The target, the BRCT domain of PAX-interacting protein 1 from Bos taurus: VPEEMFKEVKYYAVGDLDPQVIQLLKAGKAKEVSYNALASHIISEDGDNPEVGEAREVFDLPVVKPSWVILSVQCGALLPVNGFSP

The starting design, a 77-residue minibinder: SREKRQMAIAERALEIFFEQGYDGAERYILQVEDPKVRQALLDVNLIAYRMHRKGVSRARMRELNAKIAKAALDEAN

Predicted complex (target, then binder):
Amino acid sequence: VPEEMFKEVKYYAVGDLDPQVIQLLKAGKAKEVSYNALASHIISEDGDNPEVGEAREVFDLPVVKPSWVILSVQCGALLPVNGFSP
Amino acid sequence: SREKRQMAIAERALEIFFEQGYDGAERYILQVEDPKVRQALLDVNLIAYRMHRKGVSRARMRELNAKIAKAALDEAN
């Protein structure tokens, strides 16, 4: 994992995320936040969860699938969020 | 108390946001001396901008801003 590649990422996890994804976020220095409005990125496999809807429609936050984390690490850089929307 | 003062700053920043926009609220928040509190309030100001961009009513923004500010300030303190 590139050093600090996620240091600007404040994530809010919706649902149970694969521990691998959480480990990658932490290794890249992301911070977990306790309230979705505070996040820079919402990470969810499920696009229909009410927390995802609130993040999109009230707080205008990007929502990305966990694959965004995995593929960004594989590429060595943060990928655009486009194409990872659940 | 410290919490009450910080929450009052957050509330005033939102009213400045309504009167002068994002930049006006930002200038007010930058006067806060504690860097962790200042950053928390700057984050709240960005969230207010996003809510405004989505067309959230001022009444609803006031309710949500209070909750958001409390959460952000609790993490900063």

The site on the target offered nonpolar surface at Y35, in a loop, and at the helical residues A37, L38, V58 and F59. It also included the charged side chains of K10, E57 and D60. The binder met it mainly with helices 3 and 4, the former supplying the salt bridges and both supplying hydrophobic packing. All structures and binding outcomes described here were computed from models of the complex, not measured.

## Trial 1: K54N

The replacement K54N, in binder helix 3, was predicted to impair binding, and the starting design remained the baseline. The lysine had lain against target E57 and D60, forming a salt bridge with E57. Asparagine is shorter and uncharged, so loss of that pairing was a plausible cause, although the variant could not be placed reliably on the target.

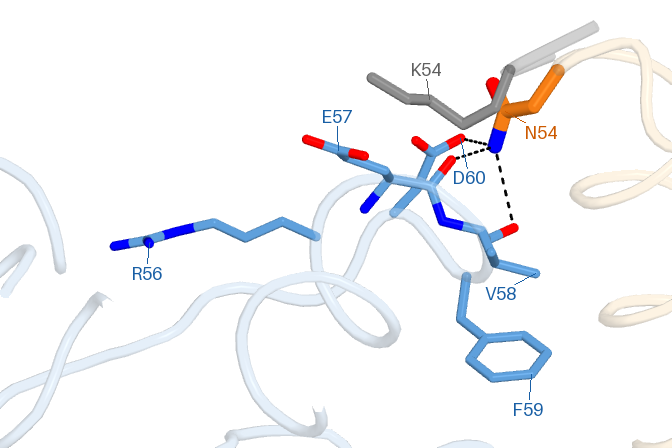
Binder replacement K54N near target E57, V58 and D60, with the old side chain in gray, the new one in orange and target residues in blue. The close-ups each come from a single predicted structure, whose polar contacts are dashed; the text goes by what most predictions agree on, which may be fewer bonds.

## Trial 2: I68T

In helix 4, I68T came out ahead in the prediction and became the baseline. Isoleucine had packed against target Y35 and A37, whereas threonine only grazed Y35, A37, L38 and F59. These lighter contacts did not themselves explain the gain. Threonine keeps the β-branch of isoleucine with less bulk, and may have eased a tight fit.

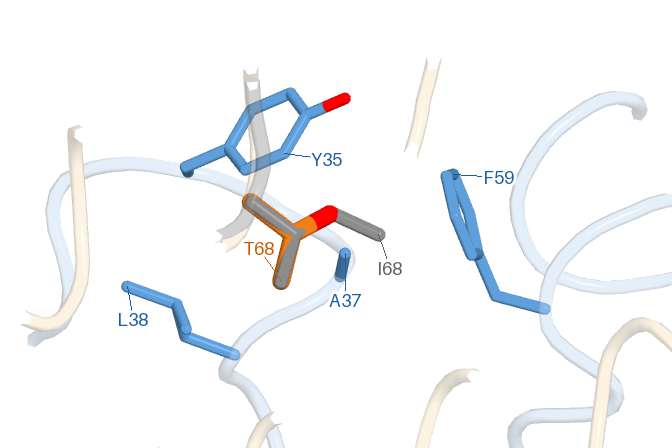
Binder replacement I68T beside target Y35, A37, L38 and F59.

## Trial 3: A72M

A72M, one turn further along helix 4, was computed to be strongly unfavorable and was not kept. Alanine had made only glancing contact with target L38, and the methionine variant had no dependable binding geometry. The space beside L38 may have been too shallow for a long side chain.

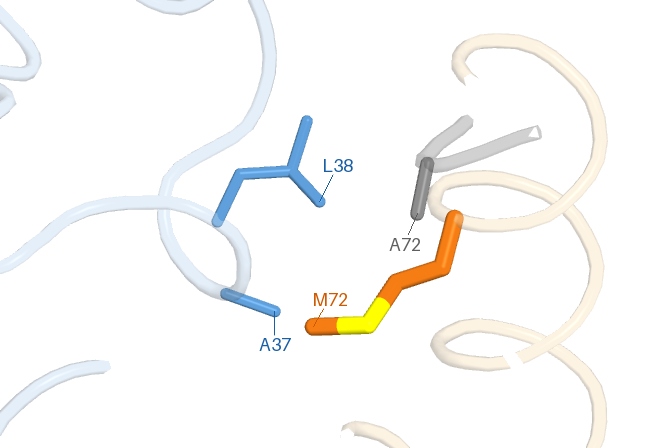
Binder replacement A72M with target A37 and L38.

## Trial 4: K54R/E75M

The pair K54R/E75M was predicted to be deleterious, leaving the baseline unchanged. Arginine still rested against target E57 and D60, but a hydrogen bond to the E57 backbone took the place of the salt bridge. In helix 4, methionine gave up the glutamate's hydrogen bond to target S34 and lay against V33. Either exchange could have been responsible.

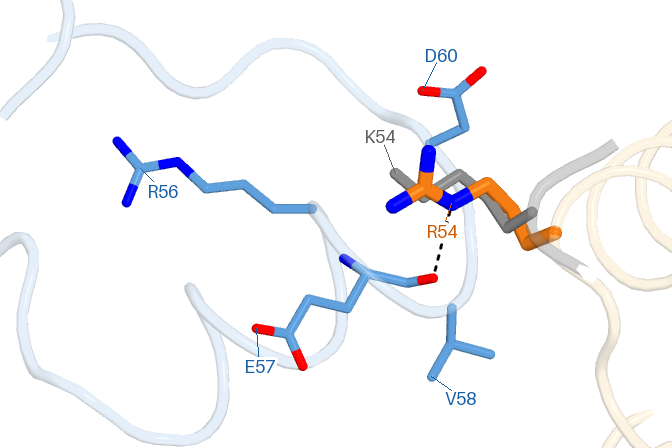
Binder replacement K54R with target R56, E57, V58 and D60.

## Trial 5: K4P/A71W

Together, K4P/A71W were predicted to improve binding, and both entered the baseline. Position 4, in helix 1, made no persistent contact with the target as either lysine or proline. In helix 4, A71 had touched target Y35, while tryptophan covered S34 as well; the hydrogen bond from binder E75 to S34 disappeared. Burial of more loop surface under the broad indole ring was the likelier source of the gain, but neither replacement was tested alone.

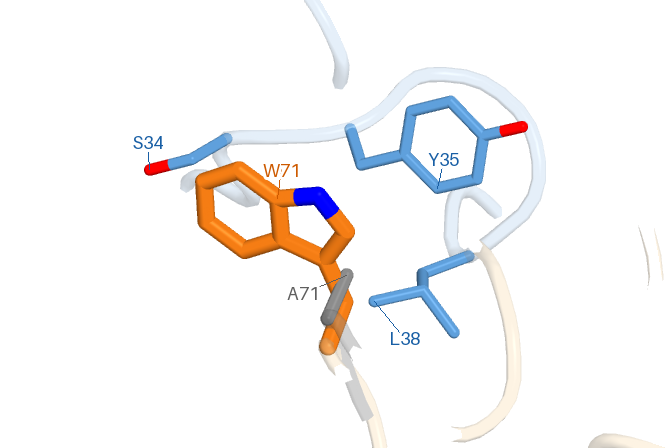
Binder replacement A71W beside target S34, Y35 and L38.

## Trial 6: M51W

With M51W in helix 3, the design came out far behind in the prediction, so methionine stayed. It had fitted against target V58 and F59, and no reliable complex emerged with tryptophan. A flexible, unbranched chain can adapt to such a surface in ways that a rigid double ring probably could not.

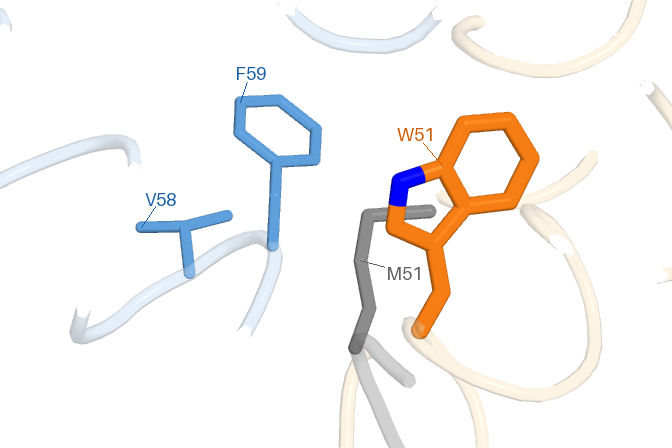
Binder replacement M51W with target V58 and F59.

## Trial 7: A72L

A72L was computed to be unfavorable and was set aside. Leucine made fuller contact with target L38 than alanine had, and binder T68 settled against Y35. Helix 3, however, lost the salt bridge from D43 to target K10, along with the packing of I47 on target L38 and of R50 on target F59. Added bulk on one helix appeared to unseat the other.

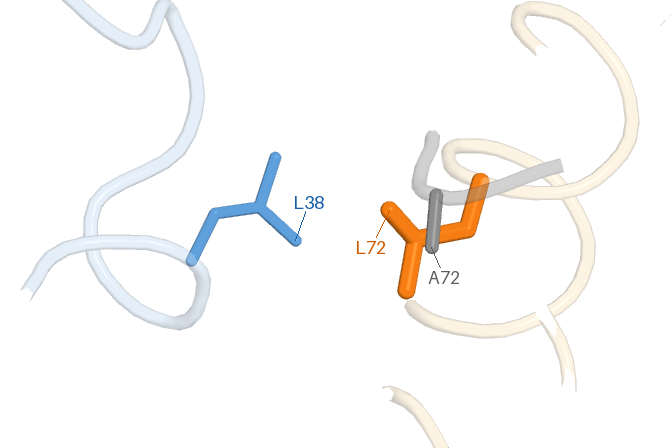
Binder replacement A72L next to target L38.

## Trial 8: I47A

The helix 3 replacement I47A was predicted to be highly beneficial and was carried forward. Isoleucine had spanned target A37, L38 and F59, while alanine reached only A37. Elsewhere, binder R50 left target F59 and gained a hydrogen bond to the backbone of A39, and binder T68 came to rest on Y35 and A37. The smaller residue probably let both helices seat more closely, which would repay the loss of its own contacts.

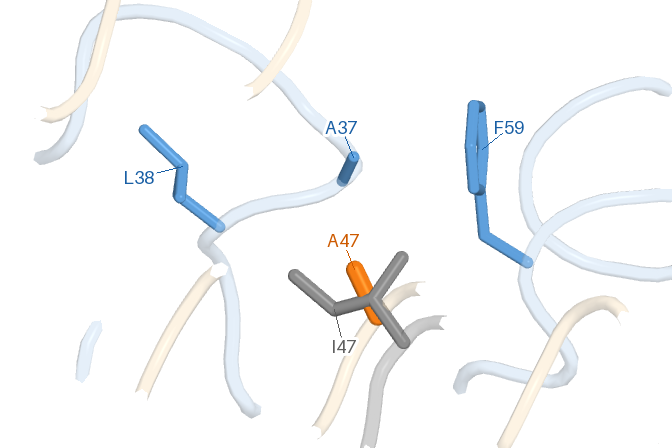
Binder replacement I47A with target A37, L38 and F59.

## Trial 9: K54I

K54I came out behind in the prediction, and the baseline kept its lysine. Isoleucine preserved the packing against target E57 and D60 but could not form the salt bridge with E57. This suggested that covering the acidic patch was not enough, and that the charge pairing contributed in its own right.

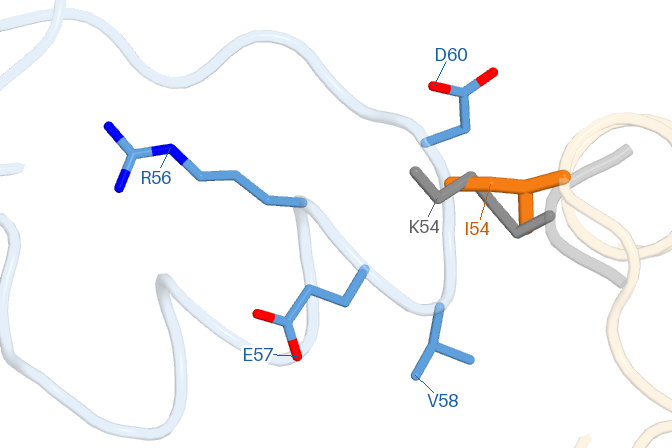
Binder replacement K54I near target R56, E57, V58 and D60.

## Trial 10: R50F/R53Y

The double replacement R50F/R53Y, in helix 3, was predicted to impair binding severely and was discarded. R50 had hydrogen-bonded to the backbone of target A39 and leaned on L61, while R53 had formed a salt bridge with D60. The variant found no well-defined position on the target. Phenylalanine has no side-chain donor and tyrosine no positive charge, which could account for the result, though their shares could not be separated.

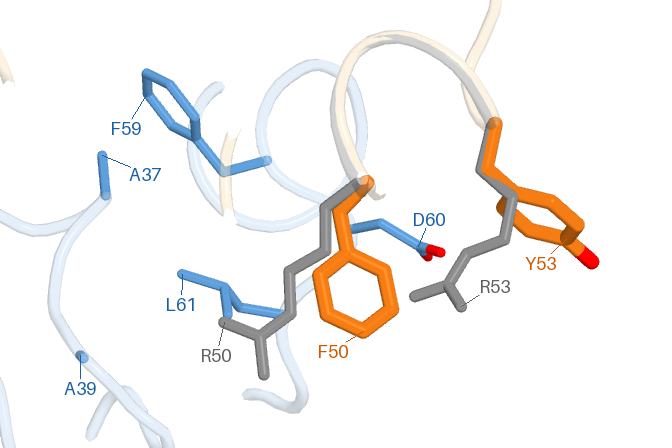
Binder replacements R50F/R53Y, laid onto the earlier design's pose, with target A37, A39, F59, D60 and L61.

## Trial 11: K54R/T68W

K54R/T68W was computed to be highly unfavorable, and the baseline stood. K54 had paired with target E57, and T68 had nestled against Y35, A37 and L38; the variant's placement was too uncertain to assign new contacts. Tryptophan may well have overfilled the space at position 68, but a cost from arginine could not be excluded.

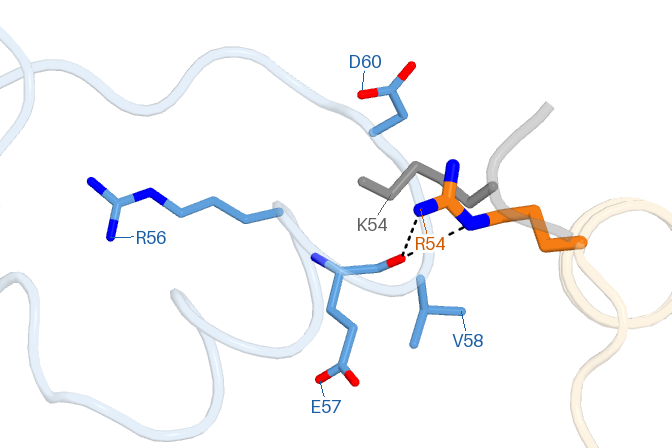
Binder replacement K54R beside target R56, E57, V58 and D60.

## Trial 12: K67I

In helix 4, K67I was predicted to be roughly neutral and was not adopted. Lysine and isoleucine both lay against target Y35. The aromatic ring seemed to accept either the methylene chain of lysine or a branched hydrocarbon, with little dependence on charge.

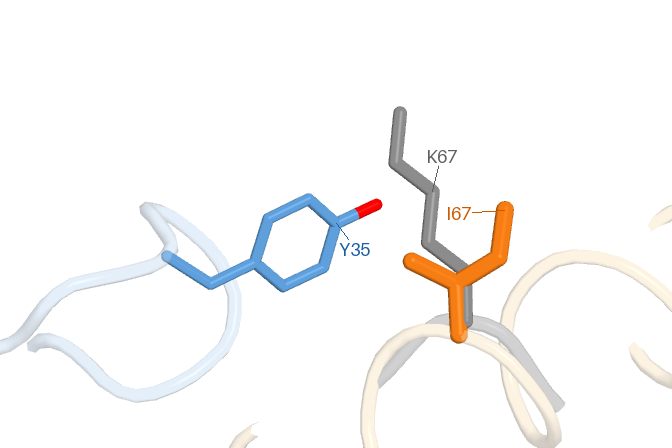
Binder replacement K67I next to target Y35.

## Trial 13: T68I

Restoring the starting residue with T68I was predicted to be deleterious, so threonine remained. Both side chains touched target Y35, A37 and L38, and the contacts therefore gave no reason for the difference. The result agreed with trial 2, showing that the computed preference for threonine held with either isoleucine or alanine at binder position 47.

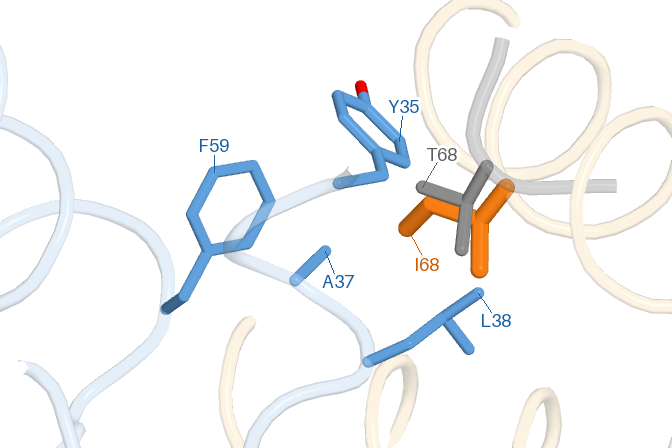
Binder replacement T68I with target Y35, A37, L38 and F59.

## Trial 14: A47I/K67Y

The combination A47I/K67Y came out far behind in the prediction and was dropped. Tyrosine at position 67 met target Y35, as lysine had. Isoleucine regained target L38 and F59, but binder R50 shifted back to F59 and lost its hydrogen bond to A39, while binder T68 parted from A37 and L38. This largely reversed the changes of trial 8, pointing to A47I as the main cause and leaving the effect of K67Y unresolved.

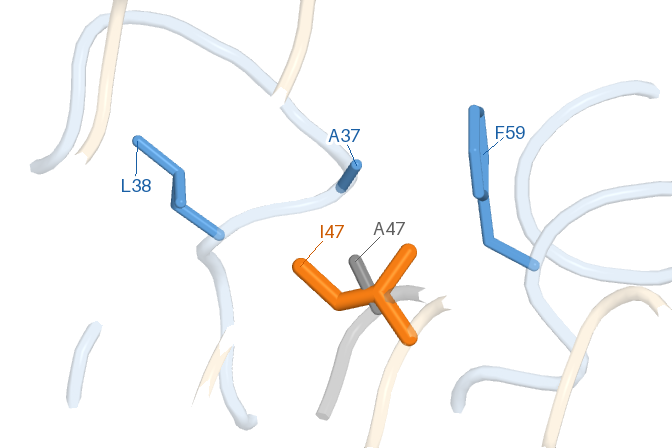
Binder replacement A47I beside target A37, L38 and F59.

## Trial 15: T68F

T68F was predicted to impair binding greatly and was not retained. Threonine had fitted against target Y35, A37 and L38, whereas phenylalanine yielded no trustworthy model of the complex. Alongside the isoleucine and tryptophan variants, this suggested a size limit at position 68, even with the aromatic Y35 available as a partner.

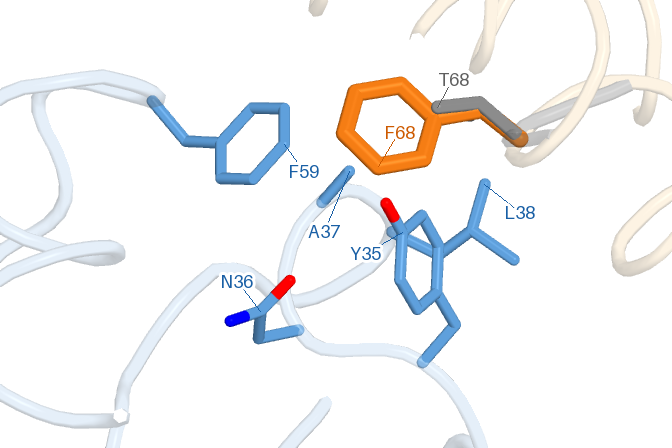
Binder replacement T68F, laid onto the earlier design's pose, with target Y35, N36, A37, L38 and F59.

## Trial 16: A72W

A72W was predicted to be strongly deleterious, and the baseline kept its alanine. That methyl group now sat against target L38, and the tryptophan variant could not be positioned with confidence. Since methionine and leucine had also fallen behind, lack of room was the simplest inference.

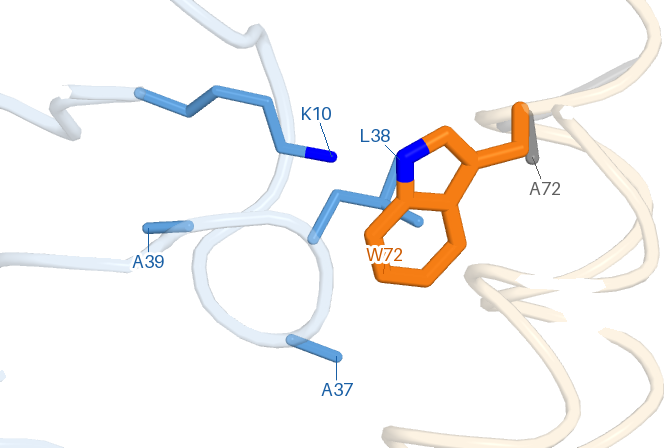
Binder replacement A72W, laid onto the earlier design's pose, with target K10, A37, L38 and A39.

## The final design and the target's preferences

The best design was that of trial 8, which carried K4P/I47A/T68 in place of I68/A71W as its changes and came out far ahead of the start in the prediction, with a confidently modeled interface.

Its sequence: SREPRQMAIAERALEIFFEQGYDGAERYILQVEDPKVRQALLDVNLAAYRMHRKGVSRARMRELNAKTAKWALDEAN

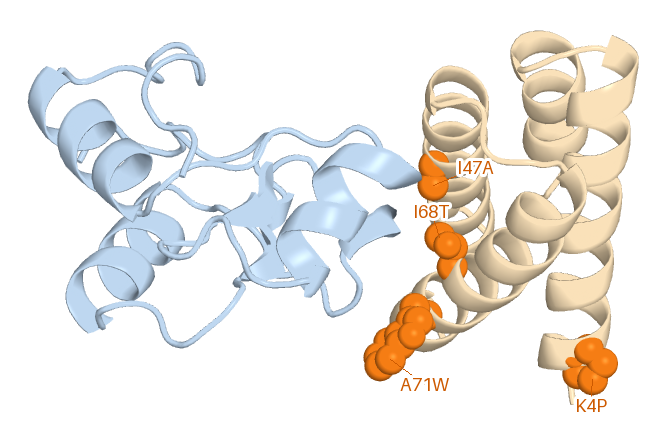
The whole final complex, with the target in pale blue, the binder in pale orange and the side chains that differ from the start as orange spheres.

The predictions favored small binder residues opposite target A37 and L38: alanine at 47 and 72, and threonine at 68. Larger side chains belonged around them, with flexible M51 against target V58 and F59, and W71 over target S34 and Y35, although W71 was assessed only together with P4. Binder V56 and L64 added packing on V58 and F59 respectively but were never varied, and position 67 accepted lysine or isoleucine.

Helix 3 carried the polar recognition. The preferred designs kept lysine at 54 for target E57, and the arginines at 50 and 53, tested only as a pair, for the A39 backbone and D60. Binder D43, also never varied, paired with target K10.

The changes to avoid, according to the predictions, were added bulk at 47, 68 or 72, tryptophan at 51, and uncharged replacements for those basic residues of helix 3. At this site, a larger side chain could gain contacts of its own while costing the binder hydrogen bonds, salt bridges and packing elsewhere.